# Side-chain replacements in a minibinder against a Solimonas JAB domain protein

The binder covers a surface of a JAB domain-containing protein from Solimonas that comprises one face of a helix near the N-terminus and the strands and loops near the C-terminus. The starting design, an 80-residue minibinder, pairs its third strand with a target strand through backbone hydrogen bonds. All structures and binding effects described here are predicted rather than measured.

Target sequence: MVTETALILPRRLALRILAAAQNAAPGRTAGVVGSDSDGPVAFMQLRNGAQQTETQLVHSSGDIQAARFALDGRGLGLWAYVVSHPAGPAEPKAEDFRLSPYPDAVHLVISLSTKGVLEMRAWQRIGAEPRERVLKIRD

Starting design: MDKNKEEIIEVLRELGIDPGEVKFPEEIDENSIRIIIFLPKKPKRLSDEDKEKLQKKAIEIGKRNPGKEVSILIVYSDDQ

Predicted complex (target, then binder):
Amino acid sequence: MVTETALILPRRLALRILAAAQNAAPGRTAGVVGSDSDGPVAFMQLRNGAQQTETQLVHSSGDIQAARFALDGRGLGLWAYVVSHPAGPAEPKAEDFRLSPYPDAVHLVISLSTKGVLEMRAWQRIGAEPRERVLKIRD
Amino acid sequence: MDKNKEEIIEVLRELGIDPGEVKFPEEIDENSIRIIIFLPKKPKRLSDEDKEKLQKKAIEIGKRNPGKEVSILIVYSDDQ
């Protein structure tokens, strides 16, 4: 049996992520959460250089590289990749991990299927299977 | 001061959910009020029907706070 360490996300950051997801709906949101030695500190929205649909979210290599440069320039590591499901549950689809620029990272998945009531869950692949991580929001 | 929290707790009780800590929004700006709800994973996660009842409560709160969009954010935690 494996006991997982909880992921601690500051409330301010969680609210910024959820606001970005609300503002983009019915389109999908993606982004990265950067961390320092004390934990997650920054959220940076990724632009989709190709096209964005309710079922697919694809990033250009240029957008991915720009996000990496921005994190590096601030001395931040990658803490999580963020993706929204405006019409689906807060669970990853197989395509979310397959198309993810960071397939081994924590994925914060946000559902907006009920207007005004958002749900956020955290997932990470263990081997080939996504496994839900315990997520806590801290003041 | 705590009216929004009490109303949300009442909705959760009606759904048969033993609510965790309901927190006031950490970020209130000129356009929004966001309420975070921490729920246990047991006995159940909220169904779409359950979420619609919370949505109706958010609309009621919005009527008392003109010009602000009210949203409810659900986070499940076994660690309450």

Each candidate is built from the best design so far and compared with it.

## E69G + I72F

On the binder's third strand, E69 only grazes target Q22, while I72 makes backbone hydrogen bonds to target G116 and L118. The interaction made by the E69G + I72F variant is predicted to keep about the same strength. F72 retains those bonds and adds packing on target V117, and G69 makes no lasting contact. Backbone pairing probably tolerates either side chain at 72. The starting design stays.

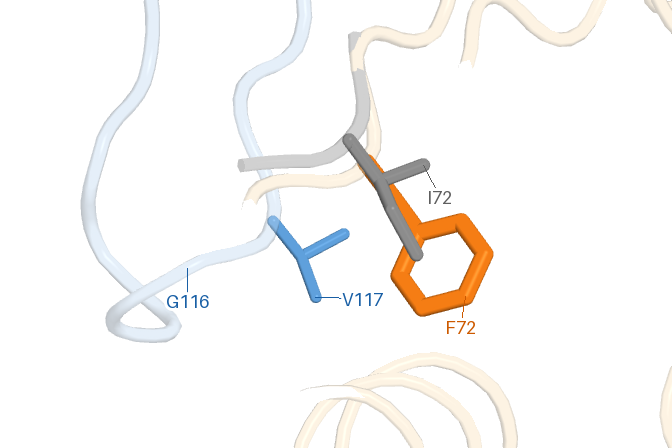
I72F beside target G116 and V117, with the old side chain gray, the new one orange and target residues blue. These views use one predicted model apiece and draw its polar contacts as dashes; the description keeps to bonds found in a majority of the models.

## K23N + I36K

Binder loop residue K23 forms a salt bridge with target D139 and lies near R11, while I36, on the second strand, packs on target R11 and L15. With K23N + I36K, the predicted grip loosens. N23 loses the bridge, and K36 leaves L15 and puts a positive charge beside R11. Either change could explain the loss, and neither is kept.

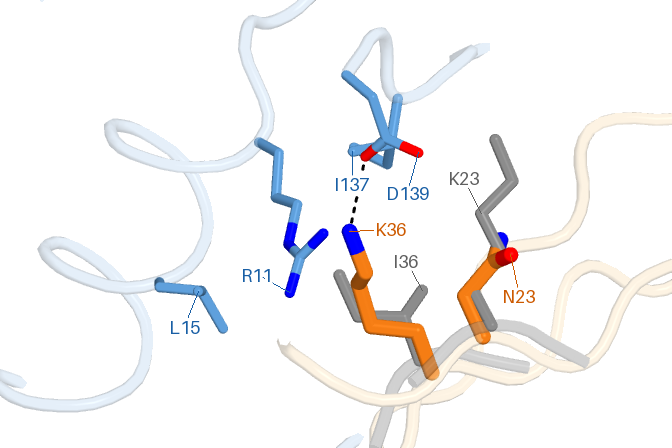
I36K and K23N with target R11, L15, I137 and D139.

## E27L + L73Y

E27, on the binder's first strand, rests against target L15, and L73, on the third, against target L18. Engineered into the starting design, E27L + L73Y tightens predicted binding. L27 has no stable contact, but Y73 packs on target L15, L18 and L118 and hydrogen-bonds to Q22. Tyrosine plausibly suits this site because its ring covers the leucines while offering a polar tip, although it is not tested alone. Both replacements are carried forward.

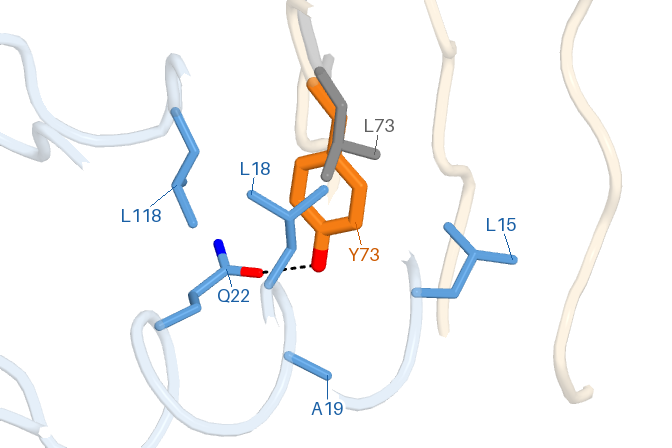
L73Y among target L15, L18, A19, Q22 and L118.

## I74F

Binder I74 packs on target V117 and E119, and its backbone pairs with L118 and M120. Here I74F is examined, and computed binding is diminished by it. F74 keeps the same partners, so its own contacts do not explain the result. Binder I72 does lose its packing on V117, hinting that the ring disturbs the local fit. Isoleucine stays.

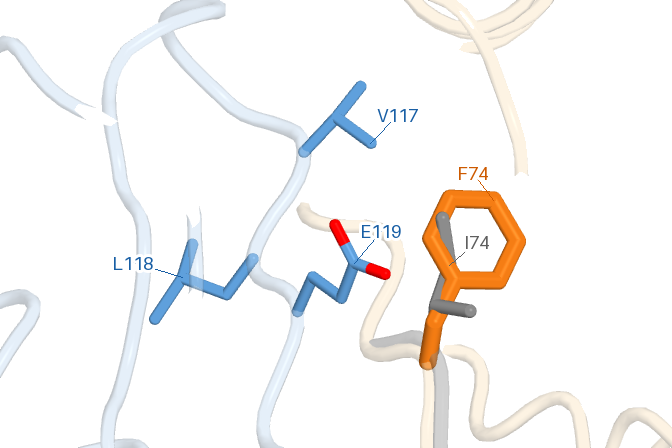
I74F next to target V117, L118 and E119.

## R45H + Q55M

Binder loop residue R45 forms a salt bridge with target E132 and packs on R121 despite their like charges. Q55, on the second helix, touches target T114 and hydrogen-bonds to the K115 backbone. Swap in R45H + Q55M and the design ends up a much weaker binder in the prediction. H45 loses steady contact, and M55 shifts to target G116 and V117 without the hydrogen bond. Losing two polar links probably costs more than the new packing returns, and the pair is dropped.

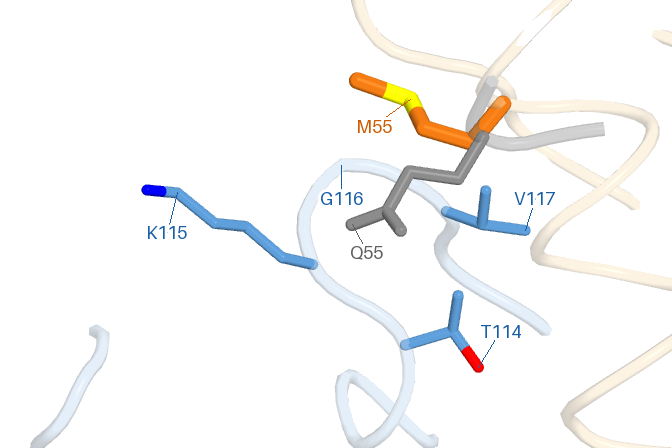
Q55M near target T114, K115, G116 and V117.

## F38H + I74K

F38, on the binder's second strand, packs on target I137, and I74 lies against target V117 and E119. The F38H + I74K variant loses a great deal of predicted strength against the best design so far. H38 still touches I137, while K74 gains a salt bridge with E119 but leaves V117. The bridge apparently cannot offset making two hydrophobic positions polar. Neither replacement is retained.

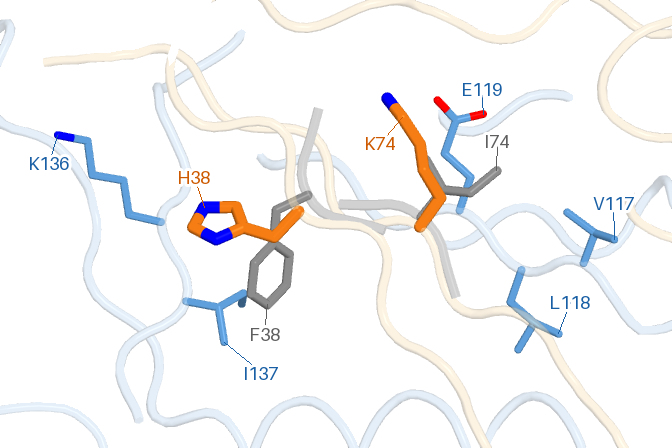
I74K and F38H with target V117, L118, E119, K136 and I137.

## E26K + V75I

Binder E26, on the first strand, has no lasting target contact at this stage, and V75, on the third, packs on target I137. E26K + V75I leaves the modelled grip about as it was. K26 likewise makes no contact, and I75 still packs on I137. One extra methyl group seems to reach nothing new, and the pair is not adopted.

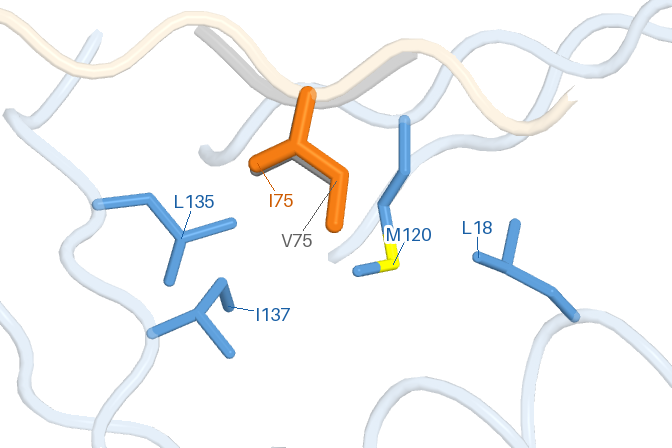
V75I facing target L18, M120, L135 and I137.

## F38S + Y73E

Binder F38 covers target I137, while Y73 spans target L15, L18, L118 and Q22. Introducing F38S + Y73E loosens predicted binding. S38 no longer holds I137, and E73 keeps only L18. The likely cost is the hydrophobic surface left uncovered at both sites, perhaps worsened by a carboxylate beside leucine. Both rings stay.

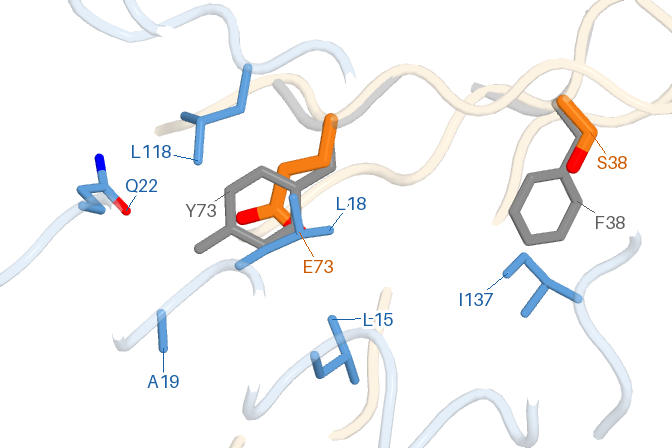
Y73E and F38S with target L15, L18, A19, Q22, L118 and I137.

## K41F

K41, in a binder loop, packs on target V134 alone. When K41F is examined, computed binding is enhanced. F41 lies across target E132, R133 and V134. A flat ring probably covers the valine and the nonpolar parts of its charged neighbors better than a flexible lysine does. This single replacement joins the best design so far.

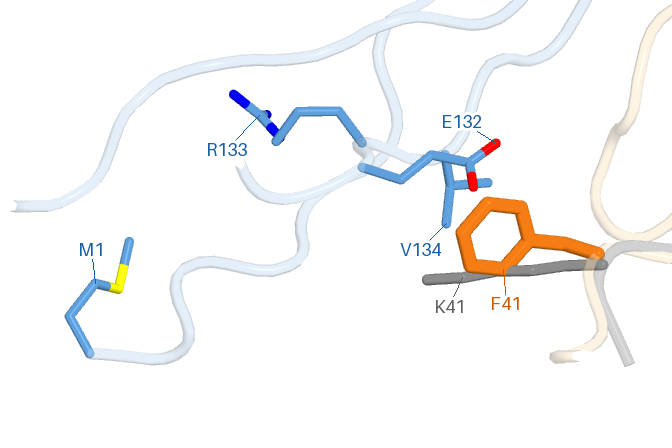
K41F with target M1, E132, R133 and V134.

## F41K + L54A

Binder F41 covers target E132, R133 and V134, whereas L54, on the second helix, makes only marginal contact with target V117. With F41K + L54A swapped in, the binder is expected to be far weaker. K41 retreats to V134, and A54 remains marginal. The loss seems larger than simply undoing K41F would cause, so L54 may support the binder's own packing. The candidate is set aside.

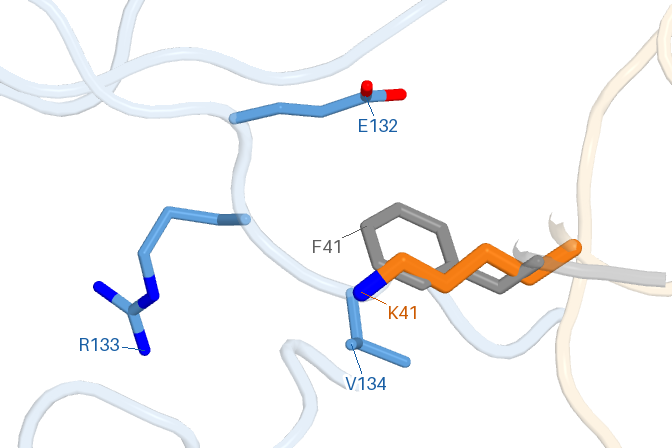
F41K against target E132, R133 and V134.

## R45Q + Y73V

Binder R45 touches target R121 and pairs with E132, and Y73 contacts three target leucines and Q22. The interaction made by the R45Q + Y73V variant loses much of its predicted strength. Q45 keeps R121 but lacks the salt bridge, while V73 keeps L18 and L118 but gives up L15 and Q22. The lost charge and the shorter reach may both contribute, and the pair is discarded.

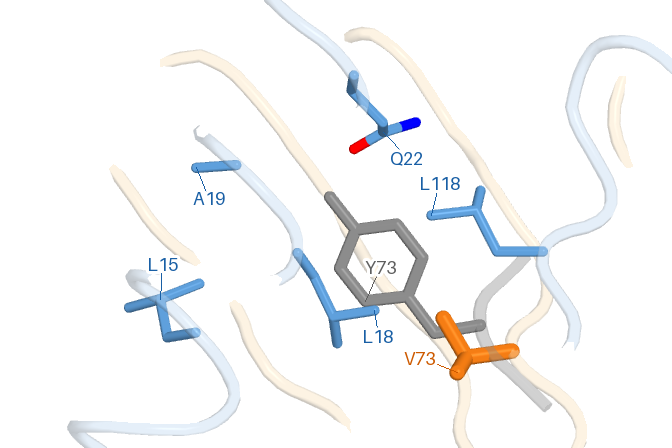
Y73V among target L15, L18, A19, Q22 and L118.

## S71T + V75F

On the binder's third strand, S71 now hydrogen-bonds to target Q22, and V75 packs on target I137. The binder is altered by S71T + V75F, and its predicted grip tightens. T71 keeps the hydrogen bond and adds packing on target G116. F75 reaches target A14, L18 and M120 as well as I137, suggesting a hydrophobic pocket that valine and isoleucine underfill. The two effects are not separated, and both replacements are carried forward.

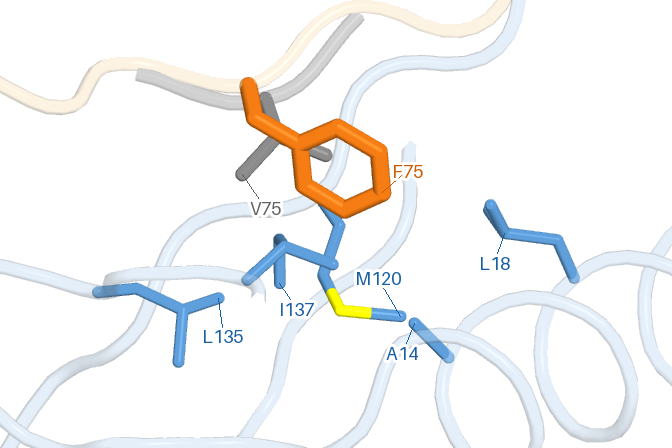
V75F surrounded by target A14, L18, M120, L135 and I137.

## I74V + F75N

Binder I74 packs on target V117 and E119, and F75 occupies the pocket lined by target A14, L18, M120 and I137. Built into the best design so far, I74V + F75N loosens modelled binding. V74 loses V117 and the backbone bond to M120. N75 hydrogen-bonds to the backbone of target L135 and I137 but packs only on I137. These bonds seem a poor exchange for the lost hydrophobic contact, and neither replacement is kept.

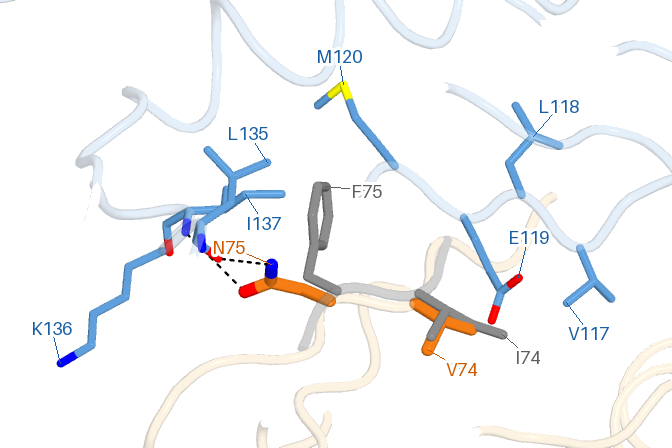
F75N and I74V with target V117, L118, E119, M120, L135, K136 and I137.

## R45N

Binder R45 lies along target R121 and forms its salt bridge with E132. Here R45N is examined alone, and predicted binding is diminished. N45 hydrogen-bonds to R121 and removes the like-charge pairing, but it loses E132. This suggests that the salt bridge and the long side chain outweigh any repulsion from R121. The replacement is not adopted.

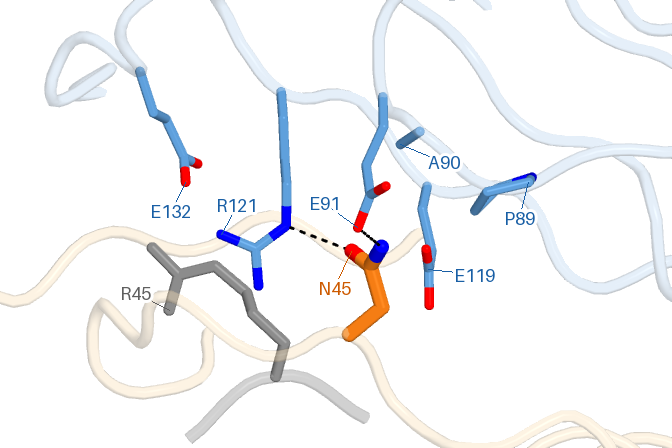
R45N near target E91, E119, R121 and E132.

## I74H + Y76M

Binder I74 contacts target V117 and E119, while Y76, on the same strand, hydrogen-bonds to E119 and packs on E119 and R121. Swap in I74H + Y76M and the design is predicted to bind far more weakly. H74 loses V117 and the backbone bond to target M120, and M76 merely brushes target L135. Weakening two neighboring holds on the target strand probably explains the drop. Both original residues stay.

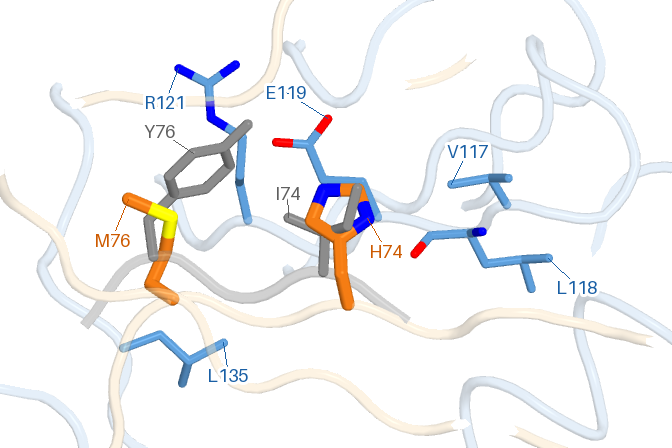
I74H and Y76M with target V117, L118, E119, R121 and L135.

## E69Y + I74V

Binder E69 sits at the fringe near target Q22, and I74 packs on target V117 and E119. The E69Y + I74V variant loses computed strength against the best design so far. Y69 finds no steady partner, and V74 keeps both backbone bonds but no longer reaches V117. The shorter side chain at 74 is the likelier cause, though it is not isolated. The pair is dropped.

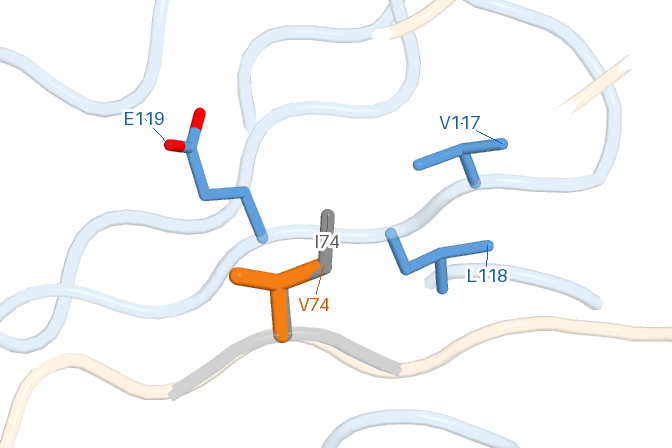
I74V beside target V117, L118 and E119.

## R45D + Q55T

Binder R45 pairs with target E132 beside R121, and Q55 packs on target T114 while bonding to the K115 backbone. R45D + Q55T loosens the predicted grip sharply. D45 forms a salt bridge with R121 instead of E132, and T55 keeps the hydrogen bond but loses T114. The new bridge apparently does not make up for what the two longer side chains supply, and neither replacement is retained.

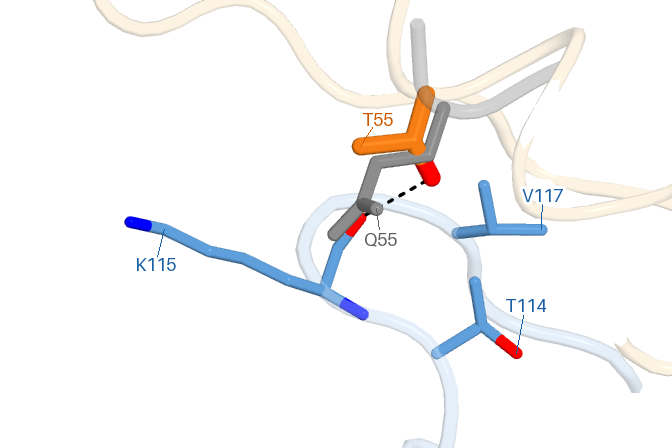
Q55T near target T114, K115 and V117.

## R45K + S77G

Binder R45 contacts target R121 and E132, and S77, in the loop after the third strand, only skims target L135 and K136. Engineered into the best design so far, R45K + S77G tightens predicted binding. K45 preserves the packing on R121 and the bridge to E132, G77 remains peripheral, and binder D79 loses a salt bridge with target K136. The contacts do not explain the gain, which cannot be assigned to either replacement. Both are carried forward.

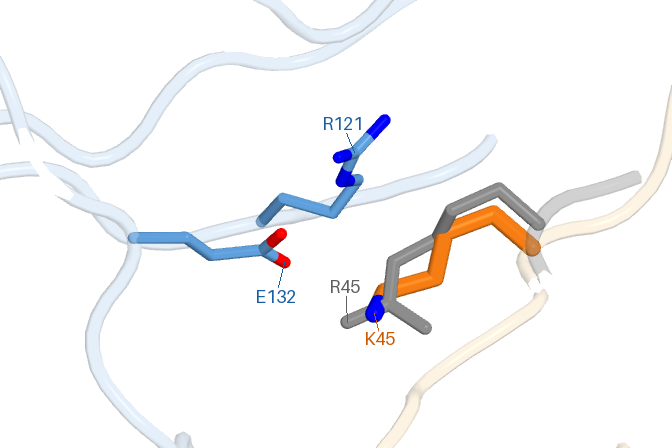
R45K with target R121 and E132.

## The final design

The best design overall carries E27L, K41F, R45K, S71T, L73Y, V75F and S77G. It is predicted to bind far better than the starting design, and its interface is modelled with confidence.

Final sequence: MDKNKEEIIEVLRELGIDPGEVKFPELIDENSIRIIIFLPFKPKKLSDEDKEKLQKKAIEIGKRNPGKEVTIYIFYGDDQ

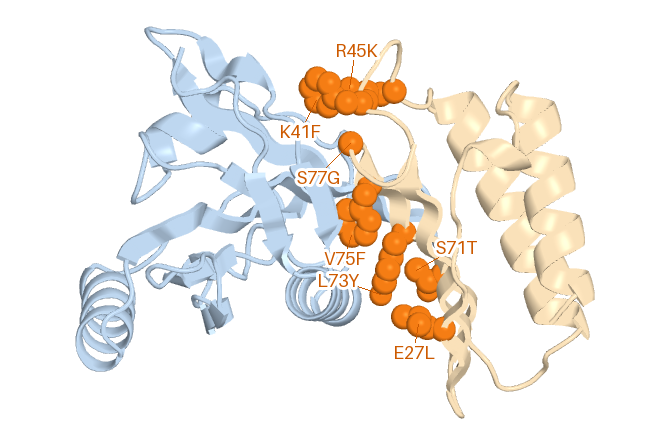
The final complex, with the target pale blue, the binder pale orange and the side chains that differ from the start as orange spheres.

## What this target wants from a binder

The predictions favor a strand that pairs through binder positions 72 and 74 with the backbone of target G116, L118 and M120. Toward the target helix, they favor large aromatic side chains: tyrosine at 73 for L15, L18, L118 and Q22, and phenylalanine at 75 for A14, L18, M120 and I137. On the strand's other face, isoleucine at 74 fits against target V117, and tyrosine at 76 engages E119 and R121.

Around this core, the favored binder has phenylalanine at 38 over target I137 and at 41 over E132, R133 and V134. Position 45 calls for a long, positive side chain that reaches target E132. Binder K51, Q55 and T71 add polar links to target E119, the K115 backbone and Q22, respectively.

The predictions disfavor small or polar residues at the aromatic positions, every tested alternative to isoleucine at 74, and shorter neutral or acidic residues at 45, though much of this evidence comes from paired replacements. They also caution against trading hydrophobic packing for a new salt bridge or hydrogen bond.